The target is an ABC transporter domain-containing protein from Methanobacterium.

Target sequence: MTNDILKFKEVWKTYGADKTKITALKGINLELKKNSLNLILGPSGSGKTTILNLASLLNTPTNGEILINGQNTSKLSKSERSKIRQNKIGIVYQRANLFPYLNLLENTMLPMISKDMNNASKVLNNVGIVEISKFPDEISIEKQQRVALARSMINDPHLIIADEPTGELDKKSTEAVMDLIMQIKSKNTILMLSNNLNLTEYCDELFLIKDGYLQKSKN

Starting minibinder sequence: MSPEEEKRLKRLIRRFLENPSVFAQYVLAELERLRQEGKISEEKADEIDDAVDAVLDEGRFNPDLKDEVFERMVRGEPLDAELLARFRER

Predicted complex (target, then binder):
């Protein structure tokens, strides 16, 4: 019986070829604590975005294995990978990246498997967004990030991956968004990637990444 | 594929080329929907999927190649080795 939401076994990732070759991850091991905030802390260029792409099945490792719910993902078809992303994985980026020609409700519904406007409105209300017919340019960056968080949760995922989710926010807005994330972790496992040392006060598990090497921190 | 479905896929591919890591998932989700509904051939869907992988694997994307990559992805044509080598020359 496996409880592994996500596990990396000796994962390597190399980009490019020949003279432009860059090895972004160098035999890393990762296992997430369930229903917890798992923070990977490291500088820009350390491999954080690469971990996000691999953990979300947007890309495949050069070597090593990635398991989701105990299943080795190397044997999954493109269709099976897409279904896992849709059903089990939510993603929040540093910038909300809302589609400017869609209102907030429509943005939240984009990844939705079965369109349900009432459920999307409820999820938006749960992150403090009431005026769901507004467009992204009519609300603050902090509120746009709340919409992105709602979008990431819309399919009731097991794993939420957050890449610098507060990176464009001031201190007050950071605390507000992190309070929402802390509420979400009771139902979700969260993998957060950041260079912000102040986020360590929120995490349940801490990992350090530098130059493509990952190690678990003792606190 | 209807003209509206084709237009939607083109918009997603265009956004993907602007920010590959962020928008890859939306292209792939639309491909899966079109595949399930029988609106796109397996071969074309696989070629677009392979193109997504190739663009993500480059780590950097030469912006001068966006229009050529876009047209190949829309037509479901492979990103051949010569084109991929040009990504790497920057």
């Amino acid at each position: 019986m496996t409880n592994d939401i996500l596990k990396f076994k000796e994962v390597w990732k190399t980009y490019g070829a020949d003279k432009t070759k860059i090895t972004a991850l160098k035999g890393i091991n990762l296992e997430l604590k369930k229903n917890s905030l798992n923070l990977i802390l490291g500088p820009s260029g350390s491999g954080k975005t690469t971990i996000l792409n691999l953990a979300s099945l947007l890309n495949t490792p050069t070597n090593g294995e990635i398991l989701i719910n105990g299943q080795n993902t190397s044997k999954l078809s493109k269709s099976e990978r897409s279904k896992i992303r849709q059903n089990k994985i939510g993603i929040v980026y540093q910038r909300a990246n809302l589609f400017p020609y869609l209102n907030l409700l429509e943005n939240t519904m984009l990844p939705m498997i079965s369109k349900d406007m009432n459920n999307a409105s409820k999820v938006l209300n749960n992150v403090g967004i009431v005026e769901i017919s507004k467009f992204p340019d009519e609300i603050s960056i902090e509120k746009q990030q709340r919409v992105a968080l709602a979008r990431s949760m819309i399919n009731d995922p097991h794993l939420i991956i957050a890449d610098e989710p507060t990176g464009e926010l001031d201190k007050k807005s950071t605390e507000a968004v992190m309070d929402l994330i802390m509420q979400i972790k009771s139902k979700n496992t969260i993998l957060m990637l950041s260079n912000n040392l102040n986020l360590t006060e929120y995490c349940d598990e801490l990992f350090l990444i530098k130059d493509g090497y990952l190690q678990k921190s003792k606190n | 594929m209807s003209p509206e479905e084709e237009k939607r896929l083109k918009r997603l591919i265009r956004r993907f080329l602007e920010n590959p890591s962020v928008f890859a998932q939306y292209v792939l989700a639309e491909l899966e929907r079109l595949r399930q509904e029988g609106k796109i051939s397996e071969e074309k869907a696989d070629e677009i999927d392979d193109a997504v992988d190739a663009v993500l694997d480059e780590g950097r994307f030469n912006p001068d190649l966006k229009d050529e990559v876009f047209e190949r992805m829309v037509r479901g044509e492979p990103l051949d080795a010569e084109l991929l080598a040009r990504f790497r020359e920057r």

Every structure and binding effect described here was predicted by computation, not measured.

The first variant, A24G+Q25M, was predicted to hold the target more tightly and became the working design. On binder helix 2, Gln25 had only grazed the target, whereas Met25 packed against target Ser56, Leu58, Arg85 and Ile91. A flexible nonpolar chain plausibly suited that partly greasy patch. Binder position 24 just brushed target Leu58 either way, though its contribution was not tested separately.

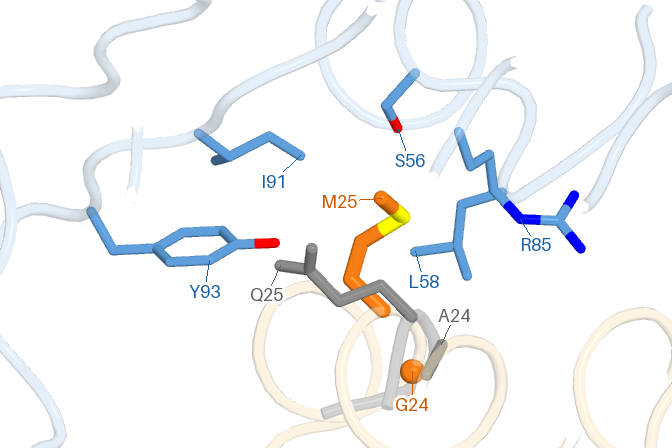
Q25M+A24G near target Ser56, Leu58, Arg85, Ile91 and Tyr93, with old side chains gray, new ones orange and target residues blue. Each close-up shows one of several predicted models, with close polar atoms joined by dashes; the text goes by what most predictions agree on, which may be fewer bonds.

The L12R+M25A+L28A+D50E mutations severely compromised predicted affinity. No reliable bound structure emerged, so only the old contacts offered clues. Binder Leu12 had rested on target Phe99, and binder Met25 and Leu28 on target Leu58 and Arg85. Charging the first and truncating the others probably removed much of that packing.

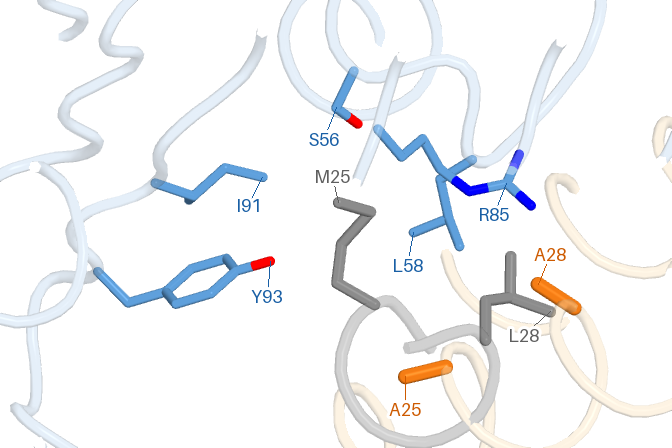
M25A+L28A overlaid on the earlier pose, near target Leu58, Arg85 and Ile91.

F23L+D50E+L56F+R88L greatly impaired modelled binding and left the binder's placement uncertain. In the working design, binder Phe23 had packed against target Asn97, Asp50 had paired with target Lys78, Leu56 had lain against target Leu58 and Asn59, and Arg88 had reached target Ala17 and Thr20. Disturbing any of these could have been responsible.

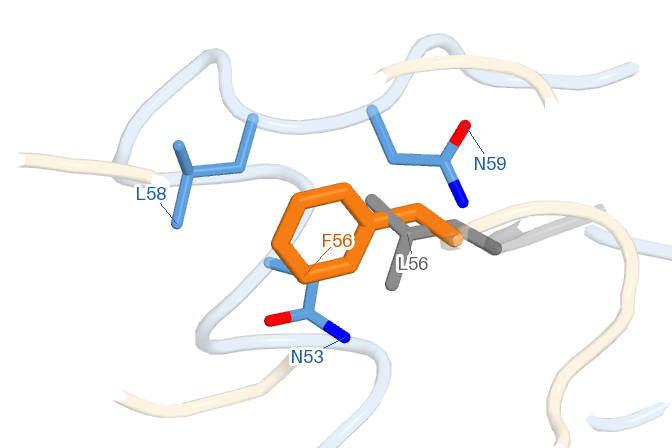
L56F beside target Asn53, Leu58 and Asn59.

With E32K+R35F+D49Q+L56F, the target was expected to be held far more weakly, and no dependable complex was found. Binder Glu32 had hydrogen-bonded to target Ser82, and binder Asp49 had formed a salt bridge with target Arg85. Removing acids and adding a lysine beside this basic stretch was probably unfavorable, though the bulky binder Phe56 was again a suspect.

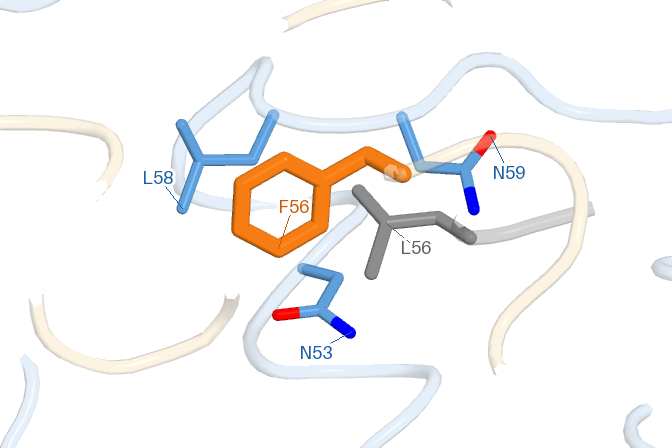
L56F in this variant, with target Asn53, Leu58 and Asn59.

The L12A+V22P+F23L+R35Q mutations sharply reduced computed affinity. Binder Pro22 and Leu23 kept their predecessors' contacts with target Tyr93 and Asn97, and Gln35 gave up only a faint touch on target Ser79. The clearest loss was on binder helix 1, where Ala12 no longer reached target Phe99, suggesting that this aromatic ring was worth covering.

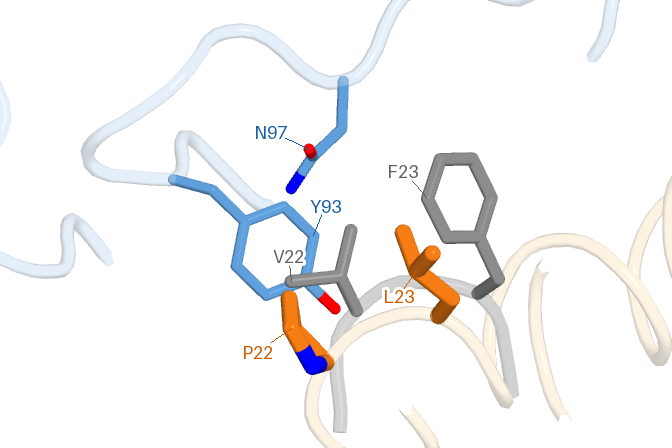
V22P+F23L next to target Tyr93 and Asn97.

R11K+S21L+E32L+L56K was predicted to impair binding badly. Binder Ser21 had hydrogen-bonded to target Asn53 and, through its backbone, to target Tyr93. Leucine, larger and lacking a hydroxyl, kept neither bond. Binder Leu32 gained packing on target Lys83 and Gln86, and Lys56 bonded to the backbone of target Leu58, but these additions evidently did not compensate.

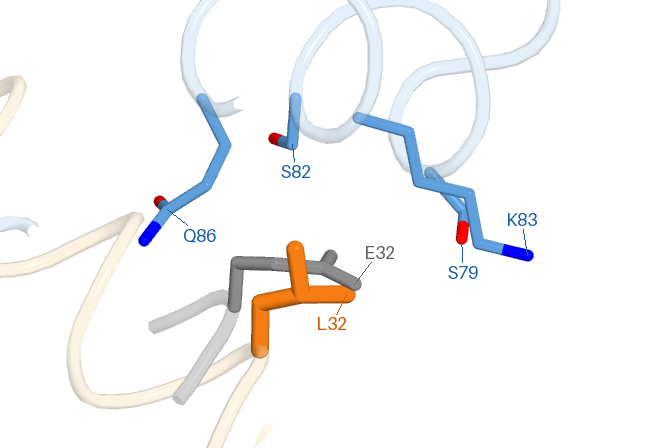
E32L among target Ser79, Ser82, Lys83 and Gln86.

With L9F+L12E+F16M+G24A, the modelled grip on the target tightened, and this became the working design. The pose shifted and binder helix 1 engaged more broadly. Previously unengaged positions joined in: Phe9 packed against target Pro100 and Tyr101, and Met16 against target Asn97, Leu98 and Phe99. Binder Glu12 traded leucine's contact with target Phe99 for a salt bridge to target Arg95, while the restored Ala24 stayed peripheral. Wider nonpolar coverage of this aromatic loop was a likely reason for the gain.

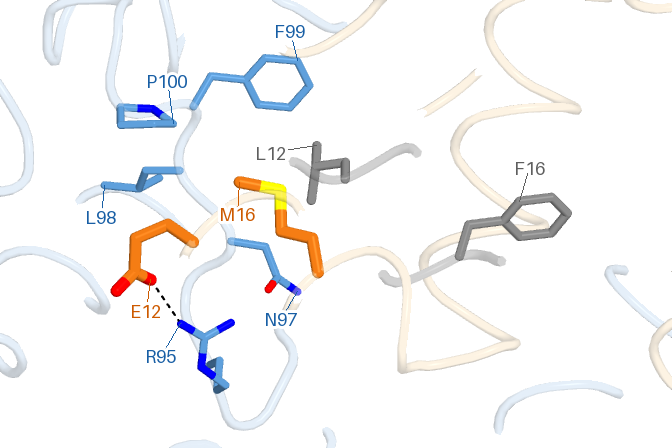
F16M+L12E with the old binder overlaid on the new pose, near target Arg95, Asn97, Leu98, Phe99 and Pro100.

The M16Q+S21A+M25A+L28H mutations compromised predicted affinity. Binder Gln16 hydrogen-bonded to the backbone of target Leu98 but left target Phe99, and binder His28 added a bond to target Arg85. Meanwhile, binder Ala21 lost the bond to target Asn53, and Ala25 was too short for methionine's packing. The new polar contacts apparently did not repay those losses.

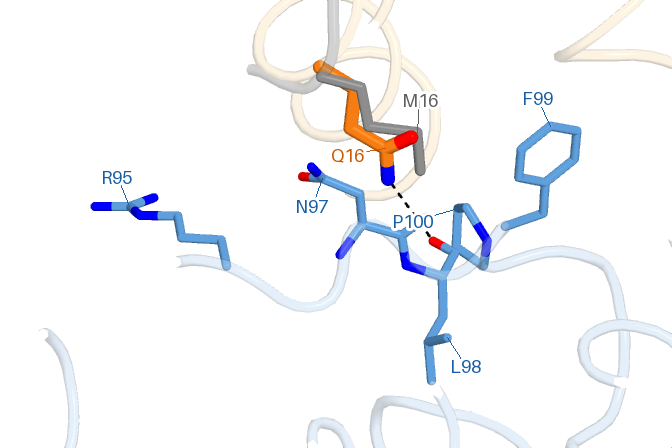
M16Q alongside target Asn97, Leu98 and Phe99.

L28K+R35S+D53S+D57Y greatly weakened computed binding, with no trustworthy pose to inspect. On binder helix 3, Asp53 and Asp57 had both hydrogen-bonded to target Asn59, and Asp57 had also paired with target Lys13. The variant removed those acids and put a lysine where binder Leu28 had met target Arg85, so poorer charge matching was a reasonable explanation.

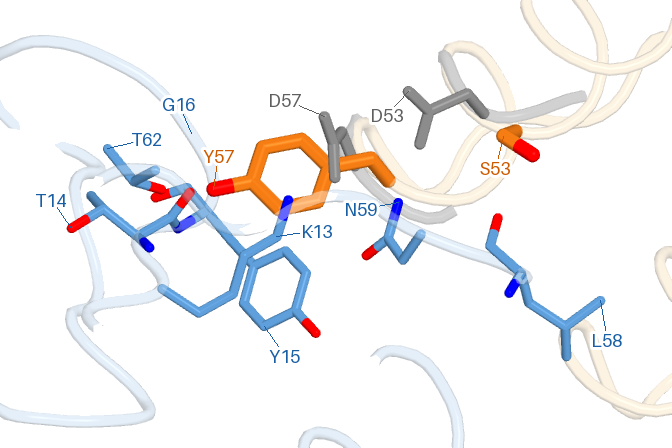
D57Y+D53S overlaid on the earlier pose, near target Lys13, Gly16 and Asn59.

With E12D+L56N+V74T+G76A, a much looser hold on the target was predicted. Binder Asp12, one methylene shorter than glutamate, lost the salt bridge to target Arg95. Binder Asn56 bonded to the backbone of target Leu58 but surrendered leucine's packing there and on target Asn59. Either loss may have outweighed the new contact between binder Ala76 and target Tyr101.

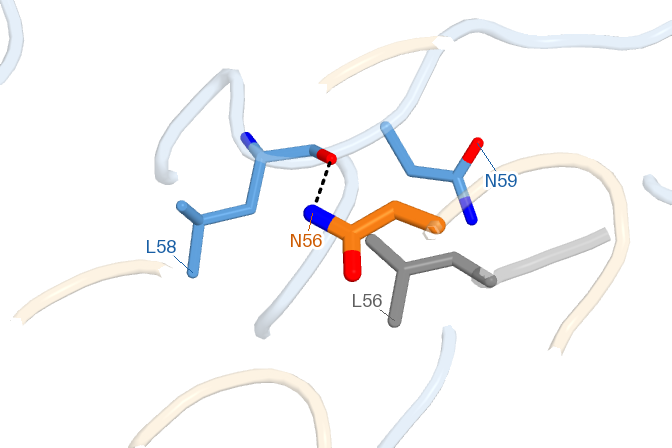
L56N beside target Leu58 and Asn59.

The M25E+L28Y+E32D+D49E mutations left predicted affinity about the same, so the working design stayed. Binder Glu25 packed against target Ile91 and hydrogen-bonded to target Tyr93, while Tyr28 covered target Leu58 and Arg85. Binder Asp32 kept the bond to target Ser82, but Glu49 lost the salt bridge to target Arg85. Gains and losses may have cancelled.

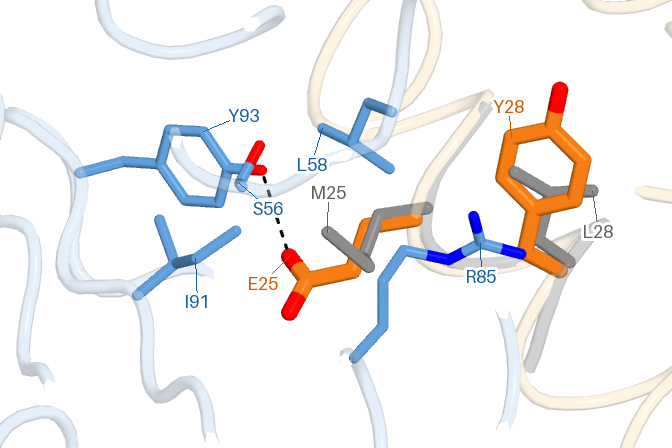
M25E+L28Y with target Leu58, Arg85, Ile91 and Tyr93.

M16V+S21A+L28R+E32A strongly impaired modelled binding. Binder Arg28 brought its positive charge near target Arg85, and in a shifted pose binder Met25 came off target Leu58 and Arg85. The smaller Val16 no longer reached target Leu98, and the alanines could not keep the hydrogen bonds to target Asn53 and Ser82. Repulsion was one plausible cause among several.

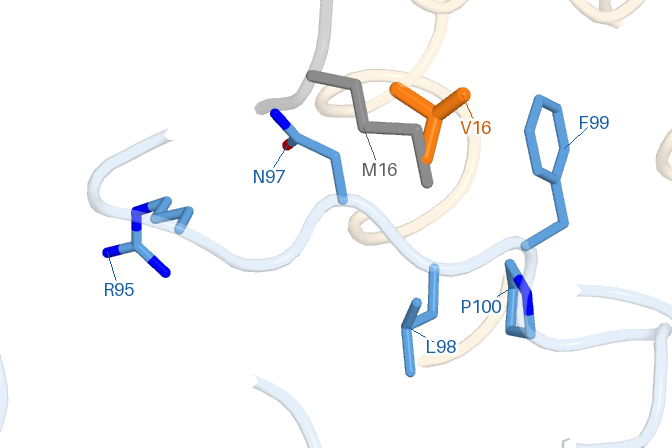
M16V near target Asn97, Leu98 and Phe99.

With M25E+Q36E+V55N+F70A, the target was predicted to be held more tightly, and all of these mutations entered the working design. Binder Glu25 kept methionine's contact with target Leu58 and added a hydrogen bond to target Tyr93, which binder Ser21 also engaged. Glutamate can pack with its stem while bonding with its tip, which may have suited this site, although M25E had also appeared in a neutral combination. Binder Glu36 retained the bond to target Gln86, and positions 55 and 70 made no lasting contact. Binder Glu12 swapped its salt bridge for packing on target Pro100, so that bridge seemed dispensable.

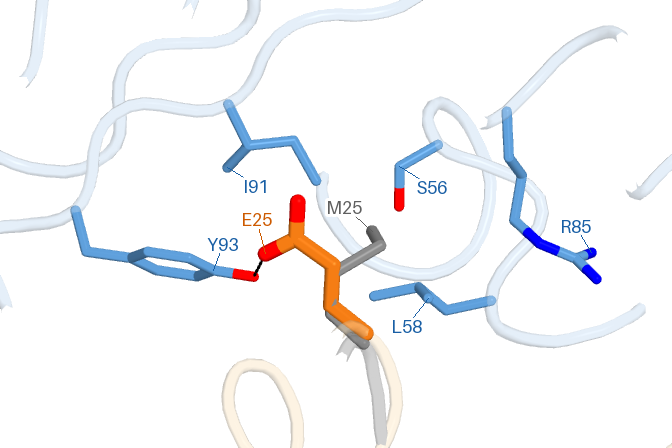
M25E among target Leu58, Arg85, Ile91 and Tyr93.

The I13Y+E25L+E32D+D50E mutations cut computed affinity sharply. Binder Leu25 still packed but could not hydrogen-bond to target Tyr93, and Glu50 lost the salt bridge to target Lys78 despite keeping its charge. Binder Tyr13 met target Pro100 instead of Phe99 and Tyr101, and its helix 1 neighbors lost some packing too. A new bridge from binder Asp32 to target Arg85 did not rescue the variant.

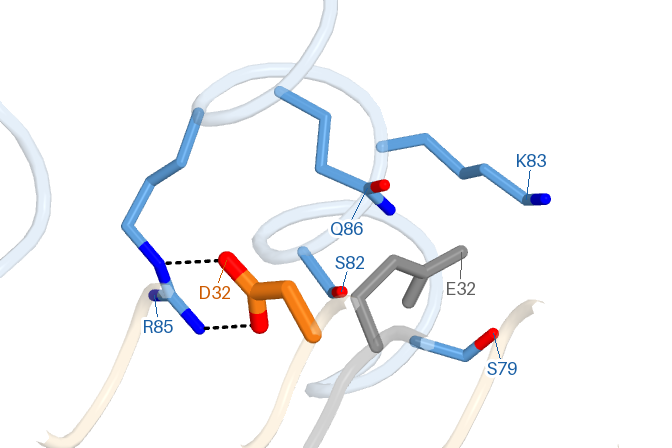
E32D with target Ser82, Lys83, Arg85 and Gln86.

F9L+E12L+E25Q+A70Q was expected to damage binding severely, and no credible complex was obtained. Binder Phe9 and Glu12 had both packed against target Pro100, with Phe9 also meeting target Tyr101, and binder Glu25 had bonded to target Tyr93. Losing the ring or either acid may have mattered, but the cause stayed unresolved.

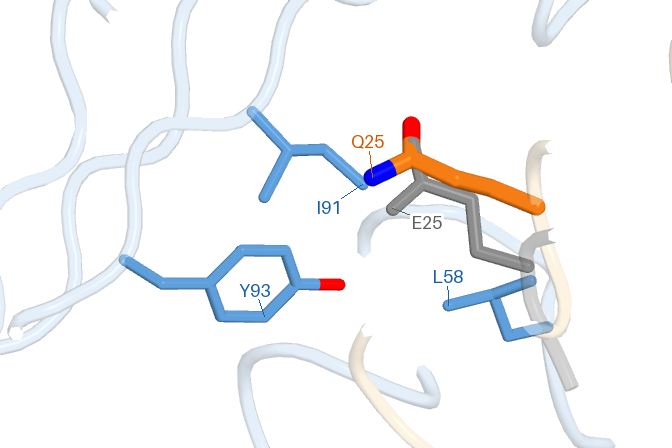
E25Q beside target Leu58, Ile91 and Tyr93.

With R8F+I13V+D53L+L56P, the predicted hold on the target weakened. Binder Leu53 exchanged aspartate's hydrogen bonds to target Asn59 and Thr60 for packing on target Leu58. Binder Pro56 lost contact with that loop and may have distorted helix 3, since proline lacks a backbone amide hydrogen. Binder Val13 only skimmed target Tyr101, where isoleucine had packed.

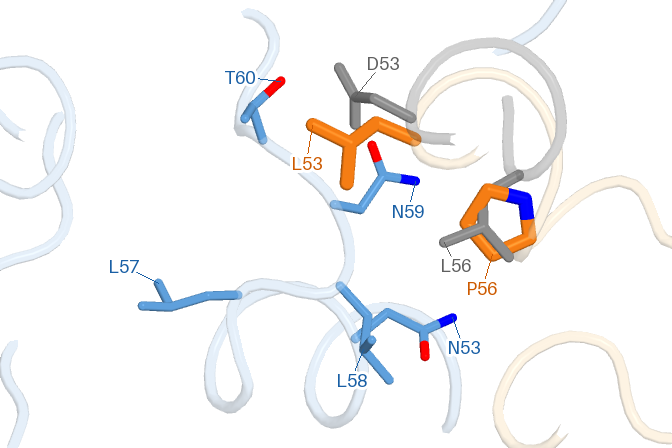
D53L+L56P near target Leu58, Asn59 and Thr60.

The L28D+D46R mutations heavily compromised modelled affinity. Binder Asp28 gained a salt bridge to target Arg85 and a hydrogen bond to target Ser82, but lost leucine's packing on target Leu58 and Arg85. Binder Arg46 left target Lys78, perhaps through repulsion. An attractive new charge pair was therefore no guarantee of a better prediction.

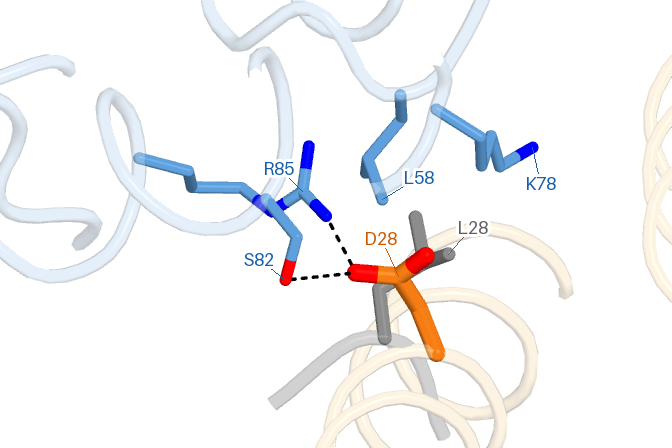
L28D with target Leu58, Lys78, Ser82 and Arg85.

E32A+D46E+K66I+F87L improved predicted binding and became the working design. Binder Ala32 gave up glutamate's hydrogen bond to target Ser82 and salt bridge to target Lys83. Binder Glu46 lay against target Lys78 as aspartate had, and positions 66 and 87 had no persistent contact before or after. The contacts did not explain the gain, which might have come from changes within the binder's own helices.

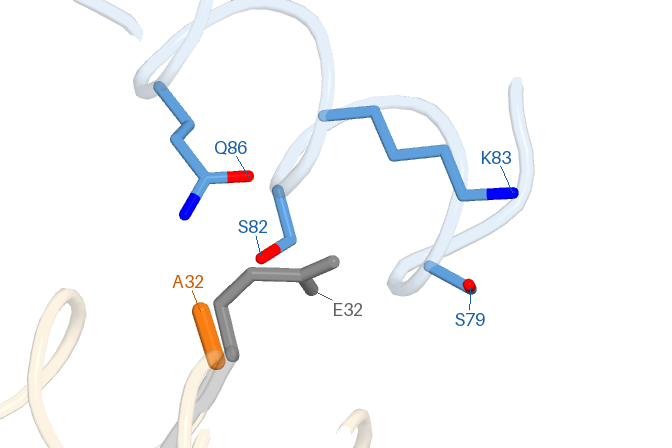
E32A near target Ser79, Ser82, Lys83 and Gln86.

That variant was the best overall, with a confidently modelled interface and far better predicted binding than the start. Its net changes were L9F+L12E+F16M+Q25E+E32A+Q36E+D46E+V55N+K66I+F70A+F87L.

Final sequence: MSPEEEKRFKREIRRMLENPSVFAEYVLAELARLREEGKISEEKAEEIDDAVDANLDEGRFNPDLIDEVAERMVRGEPLDAELLARLRER

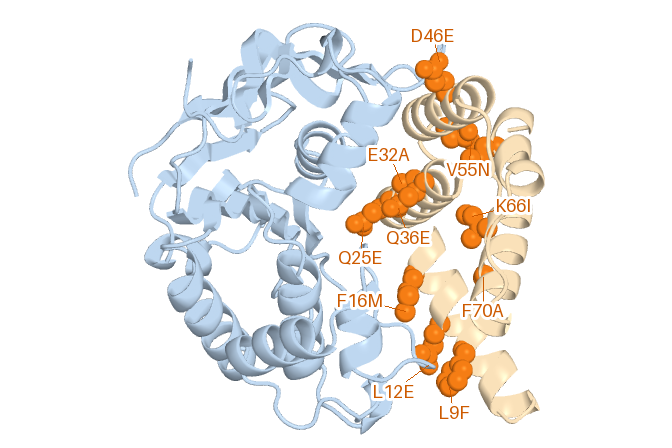
The final complex, with the target pale blue, the binder pale orange and side chains that differ from the start as orange spheres.

Because mutations always came in groups, the preference at any single position is an inference. On binder helix 1, the predictions favored broad nonpolar coverage of the target loop from Asn97 to Tyr101, supplied by binder Phe9, Ile13 and Met16, with Glu12 alongside. On helix 2 they favored a small hydrogen-bonding Ser21 facing target Asn53 and Tyr93, a Glu25 that both packed and bonded to target Tyr93, and a sizeable uncharged residue at position 28 against target Leu58 and Arg85. Leucine filled that role, and tyrosine was tolerated in one combination.

On binder helix 3, the predictions favored acids around a single leucine: Asp49 for target Arg85, Asp50 for target Lys78, Asp53 for target Asn59 and Thr60, Asp57 for target Lys13, and Leu56 against target Leu58 and Asn59. Length seemed to matter as well as charge, since glutamate at binder position 49 or 50 failed to keep the salt bridge.

The changes to avoid, going by the poorer predictions, were replacing binder Ser21, Asp53 or Leu56, trimming positions 25 or 28 to alanine, putting either charge at 28, and adding positive charge near target Lys78 or Arg85. Binder Glu32's polar contacts could be spared, whereas variants that traded nonpolar packing at positions 16, 28 or 56 for new polar bonds were consistently predicted to bind more weakly.